Engineer: The target is a DUF2118 domain-containing protein from Archaeoglobus, possibly just one domain of it.

Target sequence: MQMRELDFRTIKEEWVHVHLEDGTVIRFKSVLTRVFDTGQRDPIGEVIYRIDSQNVVVARAPDELKGQPSEFIPPIHEIAKKKRPTAVKIRAIVGDEWNEYELEDGSRIRIKTVITKVLRLDGYFDAYGNPIYVIQSQMVVAT

Starting minibinder: HNLTFAEKIENVKKTALRLLDKGELKAAVNFLFQAGAHYASQGDYDVADRILKYWKKLNLVEKRAEGVPEEEVMKKAHAVVRGMQ

Co-folded model of the target and the binder:
């Protein structure tokens, strides 16, 4: 079964600001990269798509959480293994989380990346001095 | 038009071209993504969005490279980056 890749046009794809309870703001954008018609149809005959996307995730921590940029940052799973990550609650999400695209087959699709959990890893800092954050999310596709 | 915007784009373009001239397509793709993230970290979303637009195009060239002669892939990659403005 050969999937067919579709061209698309971006109607809406905005930056979203995720305010965390620790005072950090995550600047987030979900970027659609590829779309495929799977050749499968749902029970009412609508196309089932495969969606490939990439998230842009940039943390802006308050000064009290910043530290010296690390010369080496181990793989995330190794950091988490040595010290339990801190779950950080989402205080607010500002911006329109729904992206919208027009596909070459004439369809319009809306995609929301729902952030379900945010973890802060201790002991390492990125090039900007921010802690390392890990985001867990799910994609919701609507037509 | 803001010359500061244009200078930022030109600097990113120059670096991406240098990587492509060395044959380093994957590095150029990663560089554009990281440059976009950098400007987003500065709150310069107009620049970030412009860079990410070309990152998407270059990323697609790289992802579709399987079964394509390397010379053709690199020509397409150069065309994407040379079009940055």
């Amino acid at each position: 079964m050969q999937m067919r890749e579709l061209d698309f046009r971006t109607i809406k794809e905005e930056w979203v600001h995720v305010h965390l309870e620790d005072g950090t703001v995550i600047r987030f954008k979900s970027v659609l990269t590829r779309v495929f018609d799977t050749g499968q149809r749902d029970p009412i005959g609508e196309v089932i798509y495969r969606i490939d996307s990439q998230n842009v995730v940039v943390a802006r921590a308050p000064d009290e959480l910043k530290g010296q940029p690390s010369e080496f940052i181990p793989p995330i799973h190794e950091i988490a293994k040595k010290k339990r990550p801190t779950a950080v609650k989402i205080r607010a999400i500002v911006g329109d989380e729904w992206n919208e695209y027009e596909l070459e087959d004439g369809s319009r699709i809306r995609i929301k990346t729902v952030i379900t959990k945010v973890l802060r890893l201790d002991g390492y800092f990125d090039a900007y001095g921010n802690p390392i954050y890990v985001i867990q999310s799910q994609m919701v596709v609507a037509t | 038009h803001n010359l500061t915007f244009a200078e930022k784009i030109e600097n990113v373009k120059k670096t991406a071209l240098r990587l492509l001239d060395k044959g380093e397509l994957k590095a150029a793709v990663n560089f554009l993504f990281q440059a976009g993230a950098h400007y987003a970290s500065q709150g310069d979303y107009d620049v970030a969005d412009r860079i990410l637009k070309y990152w998407k195009k270059l990323n697609l060239v790289e992802k579709r490279a399987e079964g394509v002669p390397e010379e053709e892939v690199m020509k397409k990659a150069h065309a994407v980056v040379r079009g940055m403005q």

Analyst: All structures and outcomes here are model predictions, not experimental measurements.

Engineer: What happens with F33K in the binder's helix 2 and K53E in helix 3?

Analyst: That mutant is a better predicted binder and becomes the parent sequence. F33 lay against target Q54 and V56, whereas K33 hydrogen-bonds to Q54. K53 had no stable contact, and E53 sits near the target's like-charged E13. Binder W55 also loses touch with target T33. These contacts don't readily explain the gain.

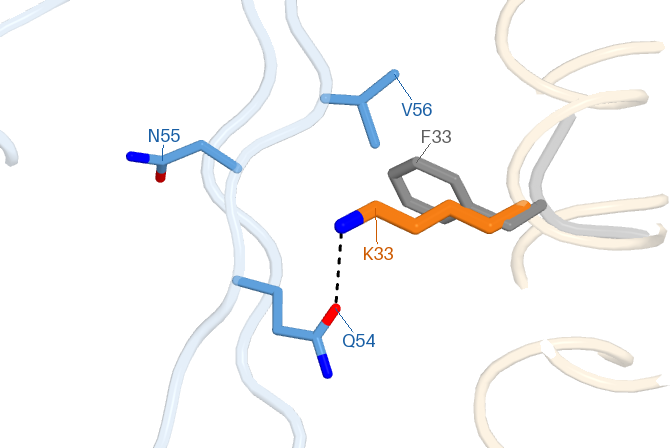
F33K beside target Q54, N55 and V56, with the old side chain gray, the new one orange and target residues blue. Each close-up shows one of several predicted models, with close polar atoms joined by dashes; a bond that most other predictions lack is treated as absent in the text.

Engineer: How about A48R and R64K, both in helix 3?

Analyst: It is a far poorer predicted binder, with no reliable placement on the target. A48 only grazed target W15, and arginine may be too bulky there. R64 formed a salt bridge with target E5, which the shorter lysine might not reproduce. Either swap could be responsible.

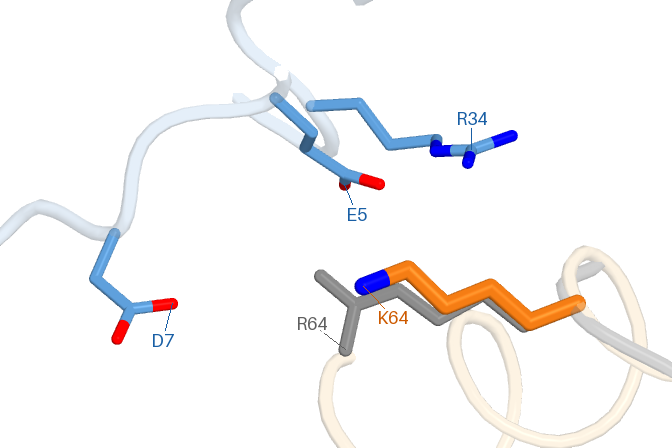
R64K laid onto the parent's pose, near target E5, D7 and R34.

Engineer: And D49A with K56S, on the same helix?

Analyst: Those give a much poorer predicted binder whose position is uncertain. D49 hydrogen-bonded to target W15 and paired with K29, while K56 paired with target E13 and rested on V31. Small, neutral side chains cannot supply those salt bridges, a plausible cause.

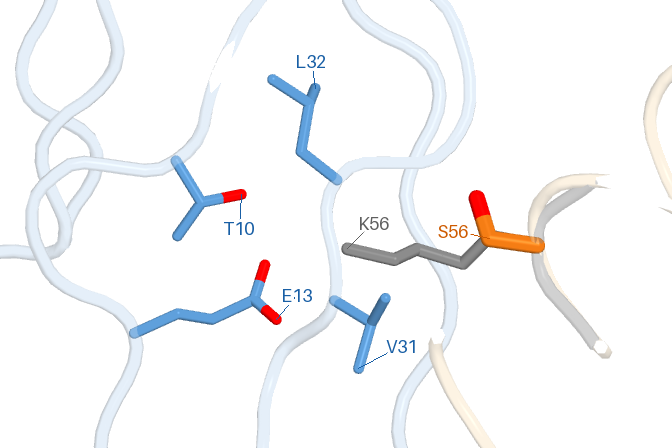
K56S superimposed on the parent's pose, with target T10, E13, V31 and L32.

Engineer: What about H38R and S41R in helix 2, plus W55D in helix 3?

Analyst: The result is a far poorer predicted binder, without a dependable pose. H38 hydrogen-bonded to target Y128, S41 made backbone hydrogen bonds with target R27 and R60, and W55 covered target V31 and Q54. Arginine at 41 may be repelled by those arginines, and aspartate is an unlikely substitute for a large ring against valine.

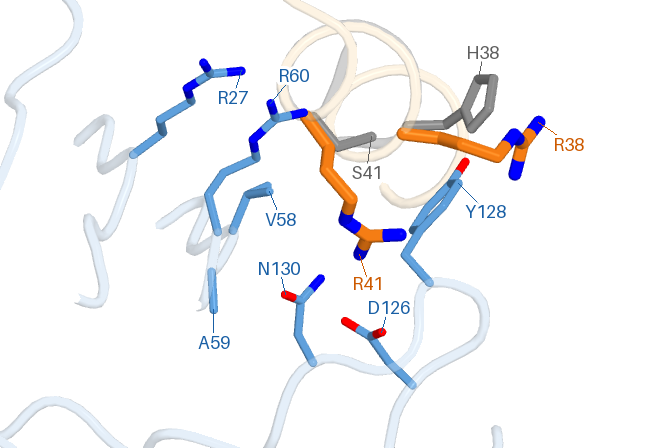
S41R and H38R laid onto the parent's pose, around target R27, V58, R60 and Y128.

Engineer: Suppose we take K33F, W55Y and, in helix 4, K75R?

Analyst: This is a better predicted binder, and all three swaps carry forward. The restored F33 trades the hydrogen bond to target Q54 for packing on V56. Y55 keeps target V31 but meets T33 instead of Q54, and position 75 has no steady contact either way. Binder E53 and K56 gain hydrogen bonds to target T10, and R64 gains a salt bridge to D7. Helix 3 may be seated better, though no single swap can be credited.

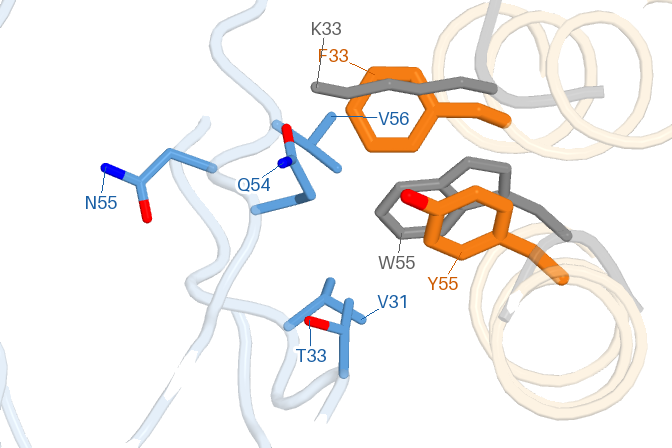
W55Y and K33F against target V31, T33, Q54, N55 and V56.

Engineer: What do Y45E and N59F in helix 3 do alongside E70S in helix 4?

Analyst: They make a much poorer predicted binder. Y45 packed against target W15, H17 and R27, hydrogen-bonding to the latter two. E45 keeps the W15 contact and H17 bond and forms a salt bridge with R27, but covers less surface. Binder S41 loses its backbone bond to R27. F59 packs on target T33 and R34, where asparagine only brushed T33, and position 70 stays out of contact. The new contacts apparently don't repay the losses.

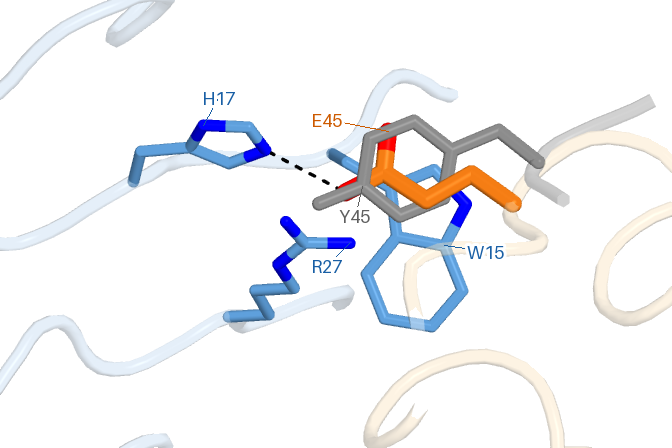
Y45E among target W15, H17 and R27.

Engineer: How does H38R fare with E53A?

Analyst: The pair yields a poorer predicted binder. R38 scarcely reaches target Y128, to which histidine hydrogen-bonded. A53 escapes the like charge of target E13 but gives up the hydrogen bond to T10, and binder Y55 slips off V31. Removing a possible repulsion seems insufficient to offset this.

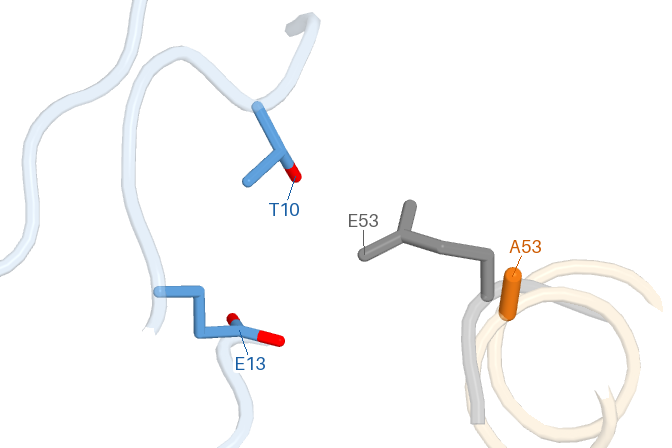
E53A near target T10 and E13.

Engineer: And Y45E with the loop swap E66K?

Analyst: A poorer predicted binder results. Position 66 has no steady contact before or after. E45 again pairs with target R27 at the cost of the ring's packing on H17 and R27. Binder S41 again loses its bond to R27, and E53 its bond to T10. The repetition suggests that this site prefers tyrosine's broad face to a complementary charge.

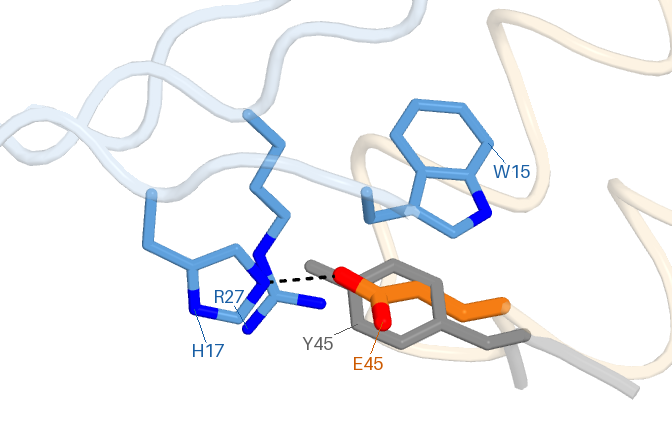
Y45E with target W15, H17 and R27.

Engineer: What of H38Y with H78Y, in helix 4?

Analyst: That one is a better predicted binder and is the new parent sequence. Y38 packs against target Y128 in place of histidine's hydrogen bond, while position 78 remains out of contact. Binder S41 leaves Y128, and L52 gains packing on target K29. Contact between aromatic rings is a reasonable explanation, although an indirect effect of Y78 is possible.

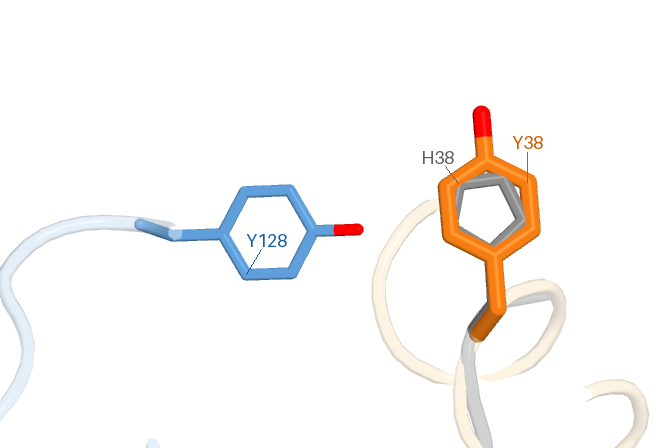
H38Y next to target Y128.

Engineer: What follows from K56I and L60H in helix 3?

Analyst: The mutant is a far poorer predicted binder. K56 laid its chain against target F8 and V31, hydrogen-bonded to T10 and paired with E13. Isoleucine keeps only V31, and binder E53 also loses T10. Position 60 makes only glancing contacts as either residue, so the missing lysine is the likelier cause.

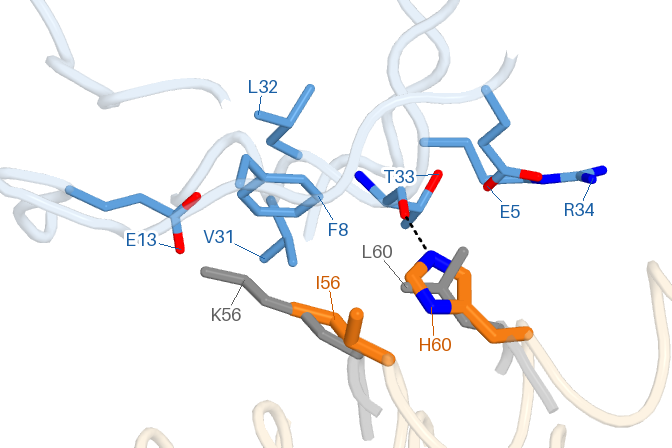
K56I and L60H with target E5, F8, E13, V31, T33 and R34.

Engineer: How about F33M with Y55W?

Analyst: Together they produce a much poorer predicted binder. M33 keeps target V56 but loses Q54, which W55 picks up alongside V31 and T33. Binder L52 leaves target K29, E53 leaves T10 and K56 leaves F8, while R64 approaches the positive R34. The larger ring may displace helix 3, but methionine could also be at fault.

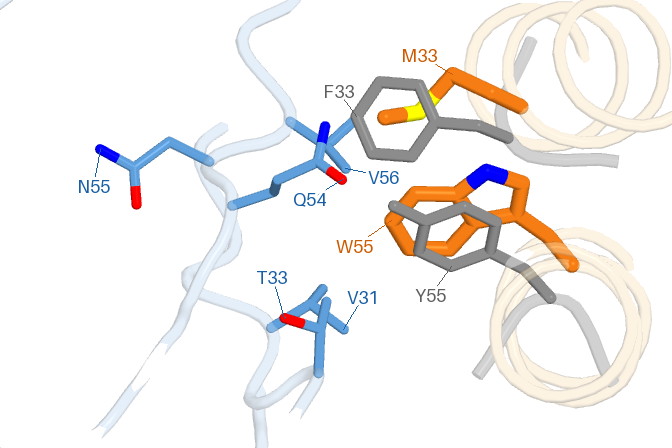
Y55W and F33M against target V31, T33, Q54, N55 and V56.

Engineer: And F33L and A40F in helix 2, with K63Y in helix 3?

Analyst: This is a far poorer predicted binder that cannot be placed with confidence. F33 packed on target Q54 and V56, and K63 on R34. A40 nestled against target W15 with a backbone hydrogen bond to R27. Such a close approach may leave no room for phenylalanine, though that swap isn't isolated.

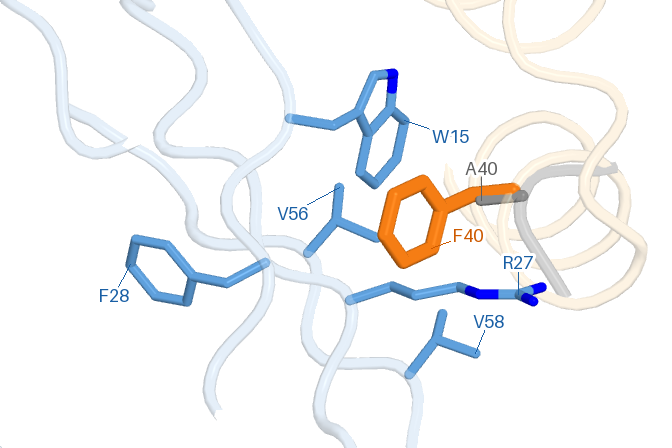
A40F superimposed on the parent's pose, among target W15, R27, F28, V56 and V58.

Engineer: What happens with E53K and K56R?

Analyst: They give a poorer predicted binder. K53 loses glutamate's hold on target T10 and finds no stable partner, even with E13 nearby. R56 retains target F8, T10 and E13, exchanges V31 for T33 and bonds to the L32 backbone. Binder L52 loses target K29. As with E53A, losing the T10 bond may contribute.

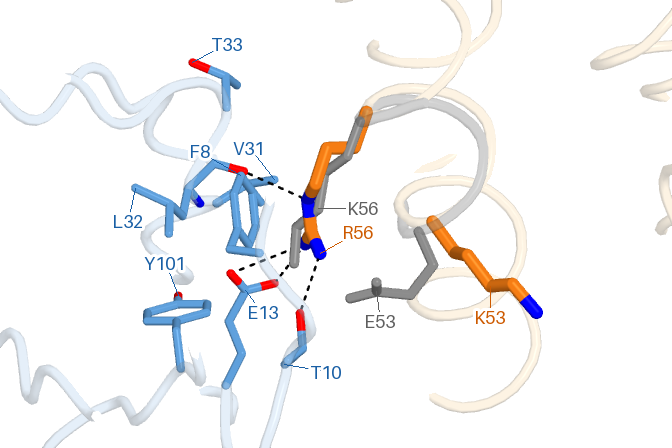
K56R and E53K with target F8, T10, E13, V31, L32 and T33.

Engineer: How do Y45M and R64F compare?

Analyst: The combination is a much poorer predicted binder. M45 still packs on target W15 and R27, but loses H17 and tyrosine's hydrogen bonds. Binder S41's bond to R27 goes too. F64 touches target E5 but cannot form arginine's salt bridges with E5 and D7. Both sites appear to need more than hydrophobic contact.

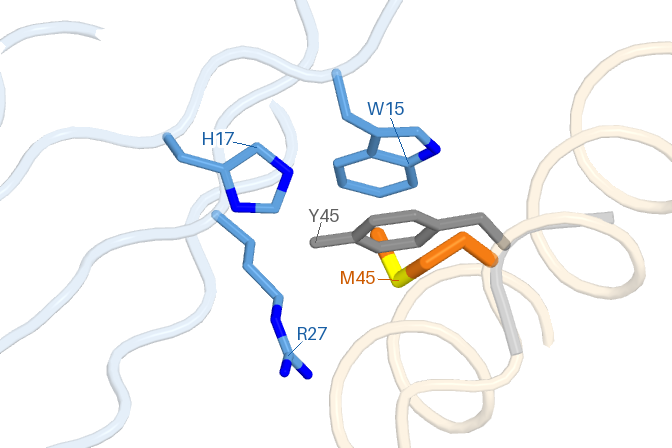
Y45M among target W15, H17 and R27.

Engineer: What about L52Q with N59V?

Analyst: That makes a far poorer predicted binder. L52, in helix 3, packed against target W15, K29 and V56. Glutamine stays on K29 and hydrogen-bonds to it, but abandons the other two. V59 packs on target T33, while binder F33 loses Q54 and E53 loses T10. A polar amide probably suits this largely hydrophobic patch badly.

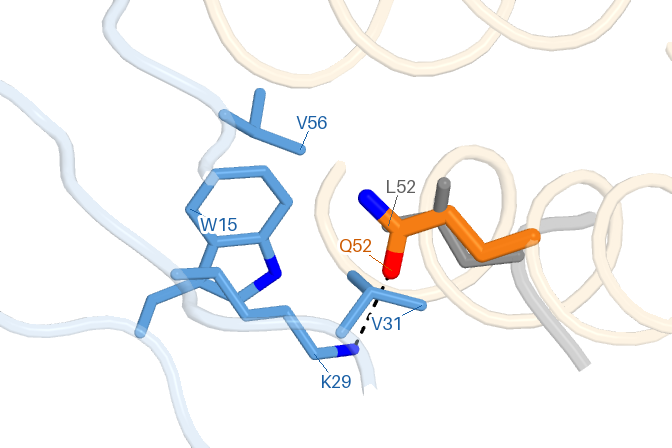
L52Q with target W15, K29, V31 and V56.

Engineer: And L52T, Y55R and R64K?

Analyst: The outcome is a much poorer predicted binder, with no trustworthy pose. Threonine is shorter and more polar than the leucine that reached target W15 and V56. R55 replaces the ring on target V31 and T33 with a charge, and K64 alters the partner of E5 and D7. Any of these could contribute.

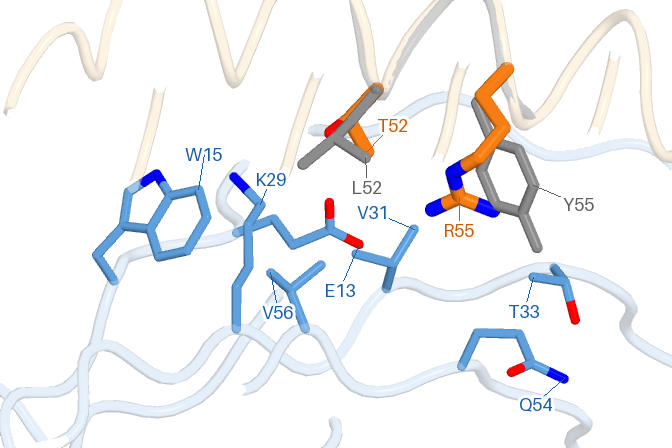
L52T and Y55R laid onto the parent's pose, near target W15, K29, V31, T33, Q54 and V56.

Engineer: Which design is best overall?

Analyst: The one carrying H38Y, K53E, W55Y, K75R and H78Y, with F33 restored. It is a far better predicted binder than the start, and its interface is modelled with confidence.

Final sequence: HNLTFAEKIENVKKTALRLLDKGELKAAVNFLFQAGAYYASQGDYDVADRILEYYKKLNLVEKRAEGVPEEEVMRKAYAVVRGMQ

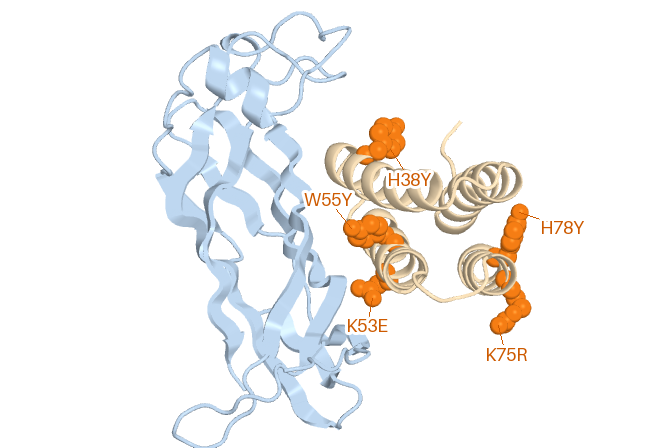
The final complex, target pale blue and binder pale orange, with side chains that differ from the start as orange spheres.

Engineer: What does this target want from a binder?

Analyst: The predictions favor helices 2 and 3 lying across the target's strands, though the swaps came in groups, so individual preferences are inferred. Binder Y45 offers a ring and hydrogen bonds to the site formed by target W15, H17 and R27. Hydrophobic L52 covers W15 and V56. Aromatic F33, Y38 and Y55 meet target V56, Y128 and V31 respectively, while small A40 and S41 allow backbone bonds to R27.

Around that packing, they favor binder D49 opposite target K29, E53 bonding to T10, K56 reaching F8, T10 and E13, and R64 pairing with E5 and D7. They argue against bulk at binder positions 40, 41 and 48, polar replacements at 52, charges at 55, neutralizing 49, 56 or 64, and giving up Y45, even for a new salt bridge.